Reshaping a nanobody against a Streptomyces sigma-70 domain protein

The surface this nanobody covers is a mostly helical face where hydrophobic side chains lie among charged ones. It belongs to an RNA polymerase sigma-70 region 2 domain-containing protein from an unclassified Streptomyces, and the sequence may be just one domain of that protein. Every structure and binding effect described here is predicted by computer rather than measured.

Target sequence: MSSLTPDHAEARAQLELVFSKTYDLVLLTLTRLTAGDHAKAADLAEKVFVAAGHEYAHRTPGQWATWLRKTAGRVYDEDFLESCGVQP

Starting nanobody: QVQLVESGGGLVQSGDSLRLSCTASGRITRFQKMGWYRQAPGKRRELVADILIAGVAYYADSVKGRFTISRDNTKDTVYLQMNSLKPEDTAVYYCNALSFRTREDYWGKGTQVTVSS

Predicted starting complex, target first:
């Protein structure tokens, strides 16, 4: 089990801040895409922020908002296709 | 509104393992992070571990390599797997969740973990 290093801890703290600042944007985007299905939008938002965890050590703060919006679109598209019986 | 209920505490011997669970009465996807604090008698409450919604965990130095935090959104539950328990781990363990928008903390009532030598 690896320990947090100072750089890793700083990157995680930065990610926490980005998440709190961008949550409303991501949720709004997904709420629009899901036609007001707030429960579905919240579930998809989790997938968006989980995906961000794979990137957190390698991105600067300025890149996150654009990336998160694009990722919300991709996550929604994948979920929609699955709900229609289409698999990747 | 959201209630957090801990379970899985108990009395064990040094070297044993326990798994704590914290189940929310609502969706845990509304929280930026969830985690575990502990408080031994006469001591301040201290962070043990937490996990972001993104799955990125943090561990206090005293538990690194022994404890593992995880989450299961389908059950609205966060787990703390505690291995190689020591008497020093004896405490009441509290679940905590931090809301995204309001930044309000939610707390469970705690579950007792007692590790005998």
């Amino acid at each position: 089990m690896s320990s947090l290093t100072p750089d890793h801890a700083e990157a995680r703290a930065q990610l926490e801040l980005v998440f709190s600042k961008t949550y409303d944007l991501v949720l709004l985007t997904l709420t629009r895409l899901t036609a007001g299905d707030h429960a579905k939008a919240a579930d998809l938002a989790e997938k968006v922020f989980v995906a961000a965890g794979h990137e957190y050590a390698h991105r600067t703060p300025g890149q996150w908002a654009t990336w998160l919006r694009k990722t919300a679109g991709r996550v929604y598209d994948e979920d929609f296709l699955e709900s229609c019986g289409v698999q990747p | 509104q959201v209630q957090l209920v801990e379970s899985g505490g108990g009395l064990v011997q040094s070297g044993d393992s326990l798994r704590l669970s914290c189940t929310a009465s609502g969706r845990i996807t509304r929280f930026q992070k969830m985690g575990w604090y502990r408080q031994a008698p006469g001591k301040r409450r201290e962070l043990v571990a937490d996990i972001l919604i993104a799955g990125v965990a943090y561990y206090a130095d005293s538990v690194k390599g022994r404890f593992t935090i995880s989450r299961d959104n389908t059950k609205d539950t966060v787990y703390l797997q505690m291995n190689s328990l020591k008497p020093e781990d004896t405490a009441v363990y509290y679940c905590n969740a931090l809301s995204f928008r309001t930044r309000e903390d939610y707390w469970g009532k705690g579950t007792q973990v007692t590790v005998s030598s």

Residues are numbered sequentially along each chain, without an antibody numbering scheme. All mutations are in the nanobody. Each variant is built on and compared with the reference, the best design so far, which at first is the starting nanobody.

What happens when alanine 54 goes to glycine and valine 56 to leucine?

Result: The variant outperforms the start in silico and becomes the reference. In CDR2, Gly54 gives up alanine's contact with target Phe19 and makes a backbone hydrogen bond to target His54. Leu56 still lies against target Arg12 and Tyr56, and adds a backbone hydrogen bond to that arginine. The pose shifts, and nanobody Ile53 reaches target Val50. Glycine's flexibility and leucine's reach may both help the loop settle.

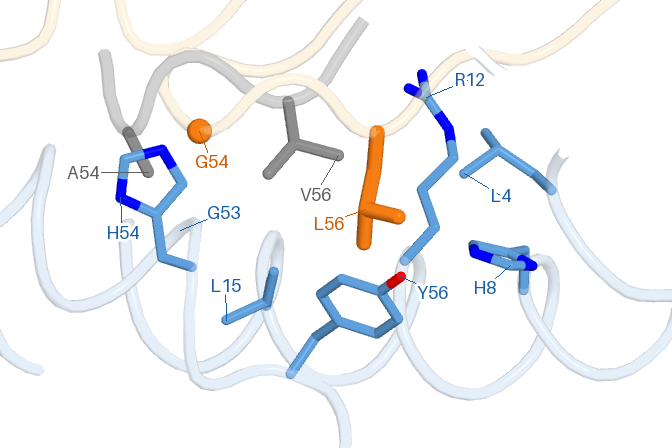
Alanine 54 to glycine and valine 56 to leucine near target Arg12, His54 and Tyr56, with old side chains gray, new ones orange and target residues blue. Dashes in these pictures mark polar contacts in a single prediction; some don't hold up in repeat predictions, and the text doesn't count them.

How do lysine 33 to arginine and isoleucine 53 to valine fare?

Result: The variant is level with the reference in silico and is not kept. Arg33 in CDR1 preserves lysine's salt bridge to target Glu16, along with its closeness to the like-charged target Arg12. Val53 touches target Phe19, Phe49 and Val50, as isoleucine does. Nanobody Gln32 gains a hydrogen bond to target Ser20 while nanobody Leu56 loses its backbone bond, a plausibly even trade.

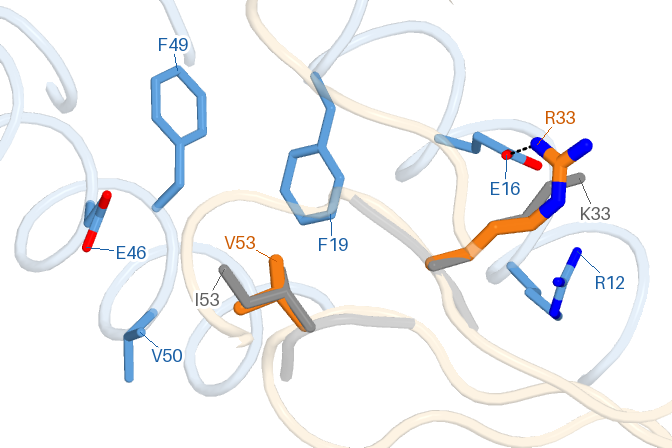
Lysine 33 to arginine and isoleucine 53 to valine, with target Arg12, Glu16, Phe19 and Val50.

What comes of threonine 29 to histidine with phenylalanine 100 to methionine?

Result: This pair underperforms in silico. Thr29 in CDR1 hydrogen-bonds to target Glu46 and rests against target Val50, whereas histidine finds no lasting contact. In CDR3, Met100 keeps target Tyr23 and Phe49 but misses Phe19, suggesting that a flexible chain fills this aromatic patch less well than a ring. Salt bridges to target Asp43 and Glu46 pass from nanobody Arg27 to Arg30.

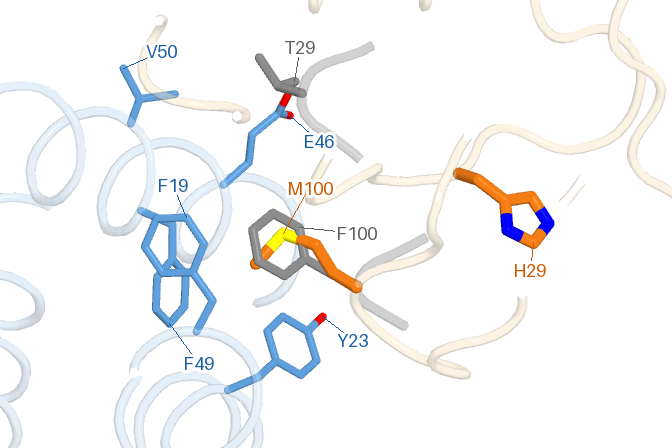
Threonine 29 to histidine and phenylalanine 100 to methionine, with target Phe19, Tyr23, Glu46 and Val50.

And leucine 56 to serine with tyrosine 58 to asparagine?

Result: In silico, the variant underperforms the reference. Ser56 retains the backbone bond to target Arg12 and adds a hydrogen bond to target Tyr56, but no longer packs against the arginine. Asn58 also loses most of tyrosine's contact with it. Two smaller, polar residues probably leave the arginine's long side chain poorly covered.

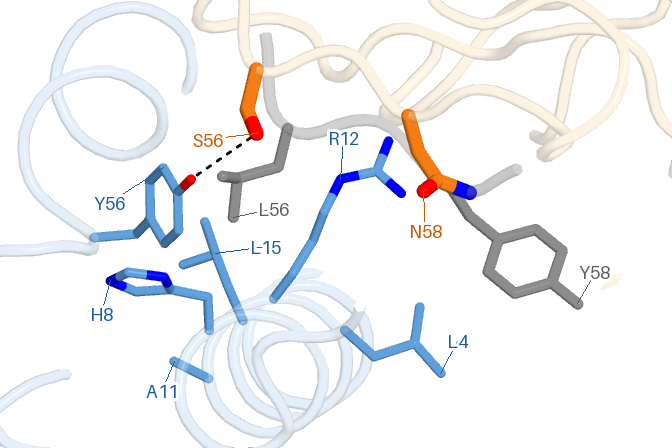
Leucine 56 to serine and tyrosine 58 to asparagine, beside target Arg12 and Tyr56.

What is the effect of glycine 54 to valine and alanine 57 to glutamine?

Result: The variant underperforms in silico by a wide margin. Val54 touches target Phe19 and Ala52, but the backbone bond to target His54 disappears, and nanobody Ile53 comes away from target Phe19 and Val50. Position 57 only grazes target Arg12 either way. The branched valine may be displacing its neighbour from the hydrophobic surface.

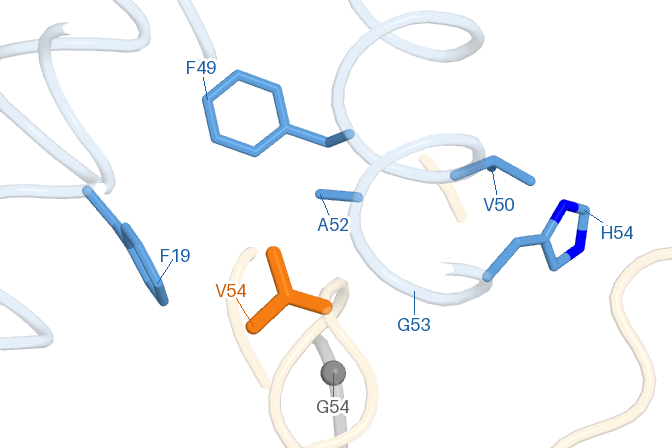
Glycine 54 to valine, among target Phe19, Ala52 and His54.

How does the design respond to threonine 29 to valine and aspartate 50 to tryptophan?

Result: It heavily underperforms in silico, and no reliable complex is predicted. Valine lacks the hydroxyl that Thr29 can offer target Glu46. Tryptophan puts a bulky neutral ring where Asp50, in CDR2, forms a salt bridge with target Arg12. Either loss could be responsible.

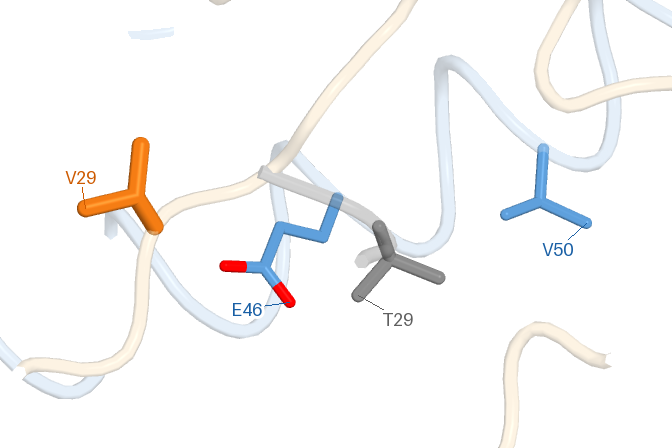
Threonine 29 to valine near target Glu46 and Val50, with the variant overlaid on the earlier design's pose.

What about leucine 52 to glutamate with glycine 54 to histidine?

Result: This variant greatly underperforms in silico, and its placement on the target is uncertain. Leu52 in CDR2 nestles against target Arg12, Leu15 and Glu16, so glutamate would bring a charge beside a hydrophobic residue and another acid. Histidine may also crowd the spot where the Gly54 backbone meets target His54.

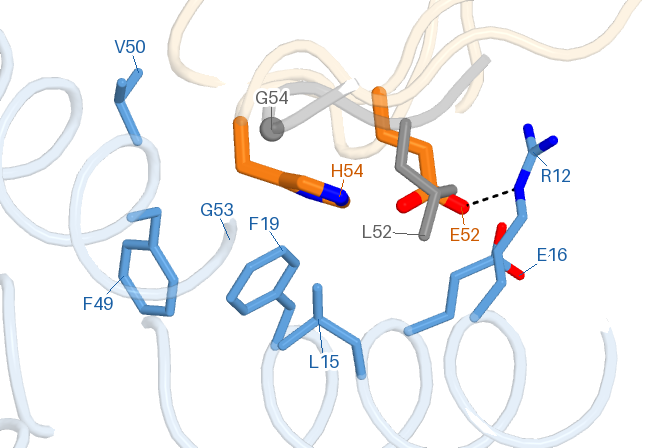
Leucine 52 to glutamate and glycine 54 to histidine, with target Arg12, Leu15, Glu16 and Phe19.

How do the same positions take leucine 52 to alanine and glycine 54 to serine?

Result: The pair underperforms severely in silico, with no dependable pose. Alanine is probably too short to span target Arg12, Leu15 and Glu16 as leucine does, and serine restricts the backbone more than glycine. Their separate effects cannot be told apart.

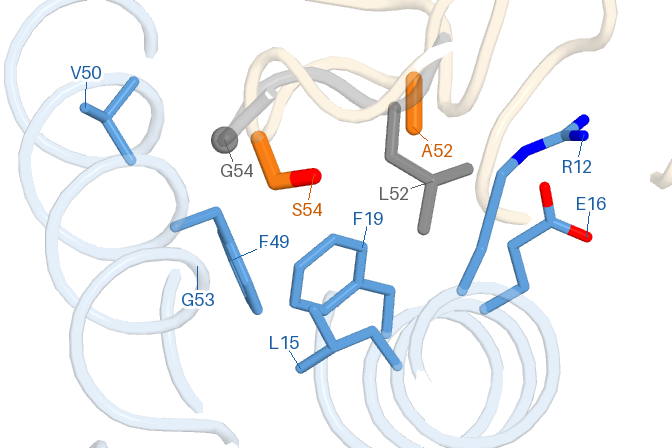
Leucine 52 to alanine and glycine 54 to serine, near target Arg12, Leu15 and Glu16.

What follows from glycine 54 to leucine and leucine 56 to isoleucine?

Result: In silico the variant underperforms by far, and the model cannot place it with confidence. In the reference, both positions make backbone hydrogen bonds, to target His54 and Arg12 respectively. Added bulk at 54, or branching next to the backbone at 56, could disturb that close approach.

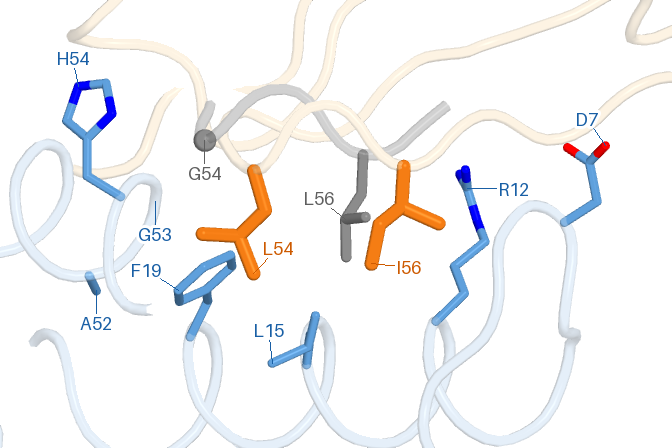
Glycine 54 to leucine and leucine 56 to isoleucine, with target Arg12, Leu15 and His54.

Where do threonine 29 to isoleucine and phenylalanine 100 to serine lead?

Result: They greatly underperform in silico and yield no trustworthy pose. Isoleucine cannot reproduce threonine's side-chain hydrogen bond to target Glu46. Serine removes the ring that sits against target Phe19, Tyr23 and Phe49, likely leaving that patch bare.

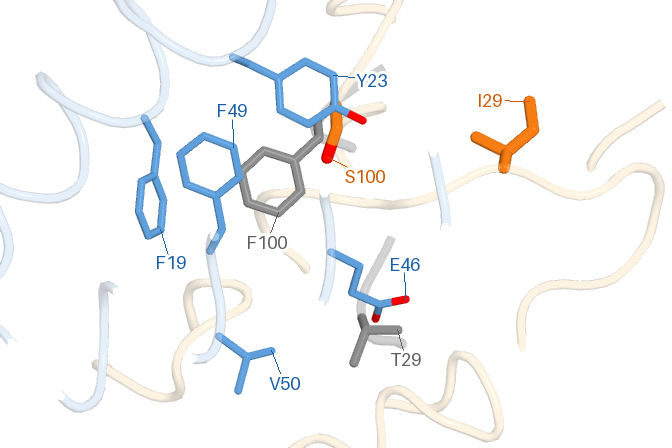
Threonine 29 to isoleucine and phenylalanine 100 to serine, with target Phe19, Tyr23, Glu46 and Phe49.

What do leucine 56 to methionine and arginine 103 to glutamate do?

Result: The variant underperforms in silico. Met56 keeps leucine's contacts and also reaches target His8, although nanobody Tyr58 slips off target Arg12. In CDR3, Arg103 has a salt bridge to target Asp24, while Glu103 makes no consistent contact. Reversing the charge opposite an acid seems the likelier cost.

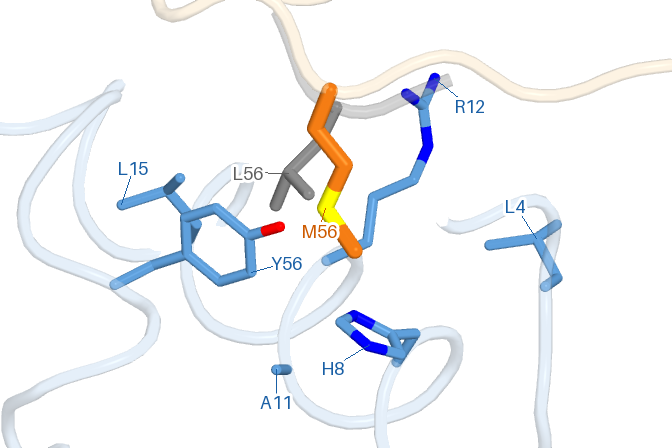
Leucine 56 to methionine, beside target His8, Arg12 and Tyr56.

How does isoleucine 53 to valine combine with tyrosine 58 to glutamate?

Result: The combination outperforms the reference in silico and takes its place. Val53 holds on to target Phe19 and Val50 but lets go of Phe49. Glu58 packs against target Arg12, as tyrosine does, and adds a salt bridge to it, despite sitting near the like-charged target Glu16. Valine also appears in the earlier variant that draws level, which points to the salt bridge as the gain, though neither mutation is tested alone.

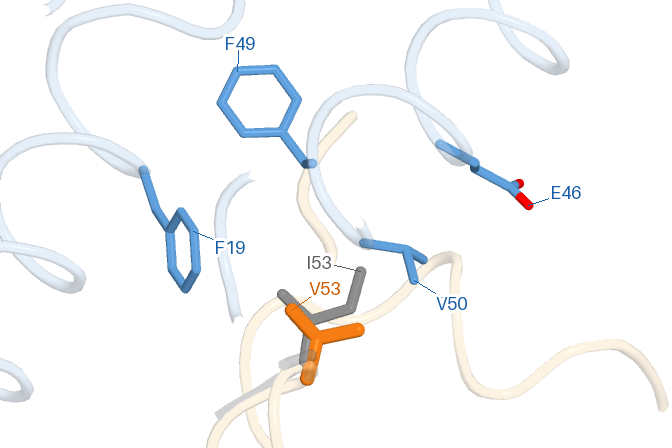
Isoleucine 53 to valine, with target Phe19, Phe49 and Val50.

What happens with valine 53 to arginine and glycine 54 to alanine?

Result: The variant substantially underperforms in silico, with no convincing pose. Arginine brings a long, charged side chain to where valine meets target Phe19 and Val50. Gly54 now only brushes target Gly53, His54 and Tyr56. Since the starting nanobody docks with alanine at 54, the arginine is the stronger suspect.

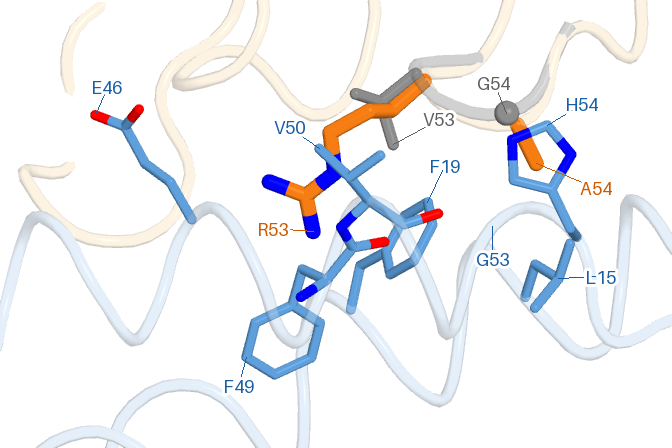
Valine 53 to arginine and glycine 54 to alanine near target Phe19, Val50 and His54, with the variant overlaid on the earlier design's pose.

And leucine 56 to threonine with phenylalanine 100 to methionine?

Result: This variant underperforms sharply in silico. Thr56 keeps the backbone bond to target Arg12 and the contact with target Tyr56, but loses leucine's packing against target His8, Ala11 and Arg12. Met100 again misses target Phe19, as now does nanobody Leu52, and nanobody Arg103 trades its salt bridge for contact with target Ser20. Thinner packing in both loops may explain the drop.

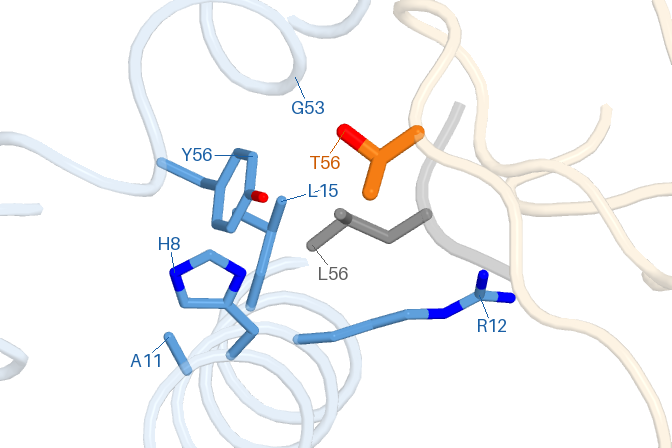
Leucine 56 to threonine, with target His8, Ala11, Arg12 and Tyr56.

What is the outcome of isoleucine 51 to valine and arginine 101 to tyrosine?

Result: The pair underperforms in silico. Position 51 in CDR2 hardly meets target Arg12 with either residue. In CDR3, Arg101 lies against target Tyr23, whereas Tyr101 contacts target Leu27 instead. Losing a positive charge near target Asp24 might matter, but the contacts give no clear explanation.

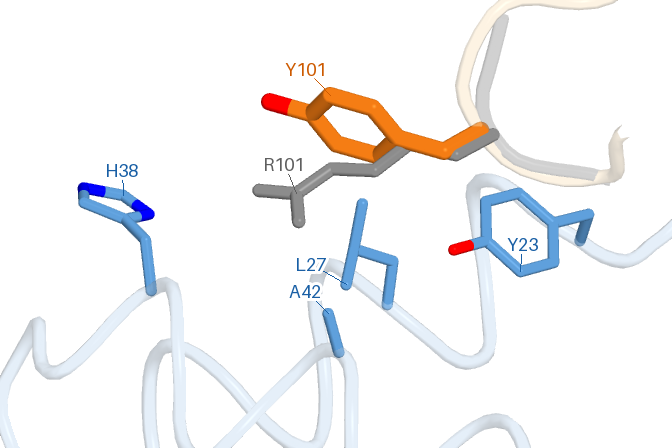
Arginine 101 to tyrosine, near target Tyr23 and Leu27.

How do leucine 52 to threonine and arginine 101 to lysine compare with the reference?

Result: They underperform it in silico by a large margin. Lys101 preserves the contact with target Tyr23. Of leucine's target partners, Arg12, Leu15, Glu16 and Phe19, Thr52 retains only Arg12, and nanobody Glu58 loses its salt bridge. The shorter, more polar threonine probably leaves a gap at the centre of the interface.

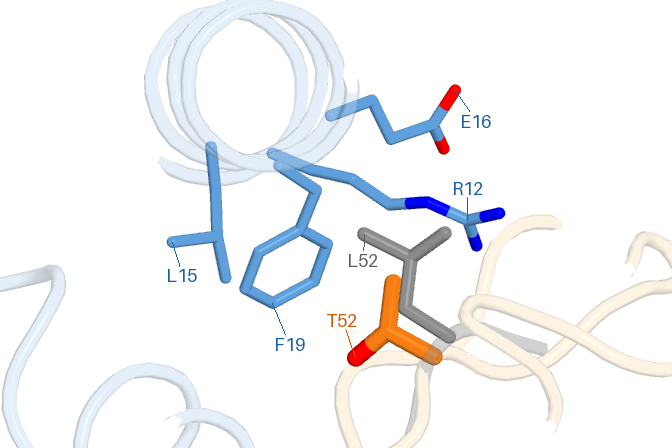
Leucine 52 to threonine, with target Arg12, Leu15, Glu16 and Phe19.

What comes of arginine 30 to lysine and phenylalanine 100 to tyrosine?

Result: In silico, the variant greatly underperforms. Lys30 in CDR1 packs against target Glu46, which arginine scarcely reaches, and Tyr100 keeps phenylalanine's aromatic partners. Nanobody Asp50 and Ala57 gain backbone hydrogen bonds to target Arg12 and His8 respectively, and the salt bridge to target Asp24 moves from nanobody Arg103 to Arg101. These contacts do not account for the drop.

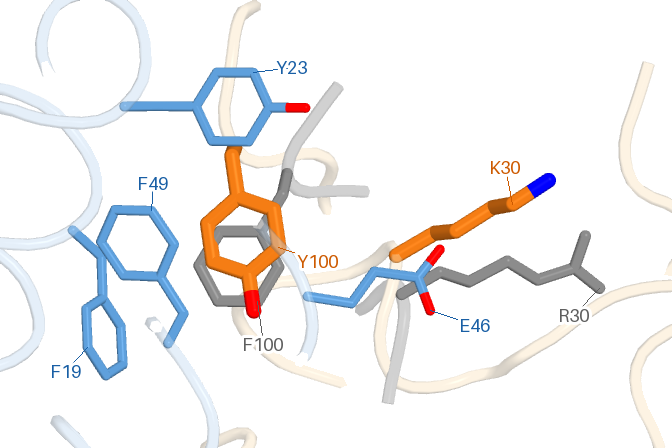
Arginine 30 to lysine and phenylalanine 100 to tyrosine, with target Phe19, Tyr23, Glu46 and Phe49.

The best design overall carries isoleucine 53 to valine, alanine 54 to glycine, valine 56 to leucine and tyrosine 58 to glutamate, all in CDR2. It far outperforms the start in silico, and its interface is predicted with confidence.

Final nanobody: QVQLVESGGGLVQSGDSLRLSCTASGRITRFQKMGWYRQAPGKRRELVADILVGGLAEYADSVKGRFTISRDNTKDTVYLQMNSLKPEDTAVYYCNALSFRTREDYWGKGTQVTVSS

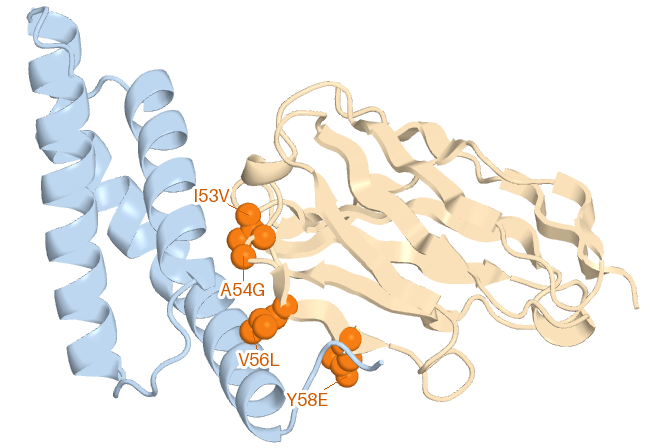
The whole final complex, with the target pale blue, the nanobody pale orange and side chains that differ from the start as orange spheres.

What does this target want from a binder? The predictions favor a hydrophobic centre: nanobody Leu52 against target Leu15 and Phe19, valine or isoleucine at 53 against target Phe19 and Val50, and Phe100 against target Phe19, Tyr23 and Phe49. They favor glycine at 54 and a long nonpolar side chain, preferably leucine, at 56, with nanobody Asp50 and Glu58 supplying negative charge around target Arg12.

Toward the edges, the favored design meets acids with bases: nanobody Lys33 with target Glu16, Arg103 with target Asp24, and Arg27 with target Asp43 and Glu46. Nanobody Thr29 adds a hydrogen bond to that last glutamate.

Because the mutations come in pairs, individual lessons remain inferences. The predictions argue against bulk at 54, short or charged residues at 52, a charge at 53, small polar residues at 56, an acid at 103, and replacing Thr29, Asp50 or Phe100.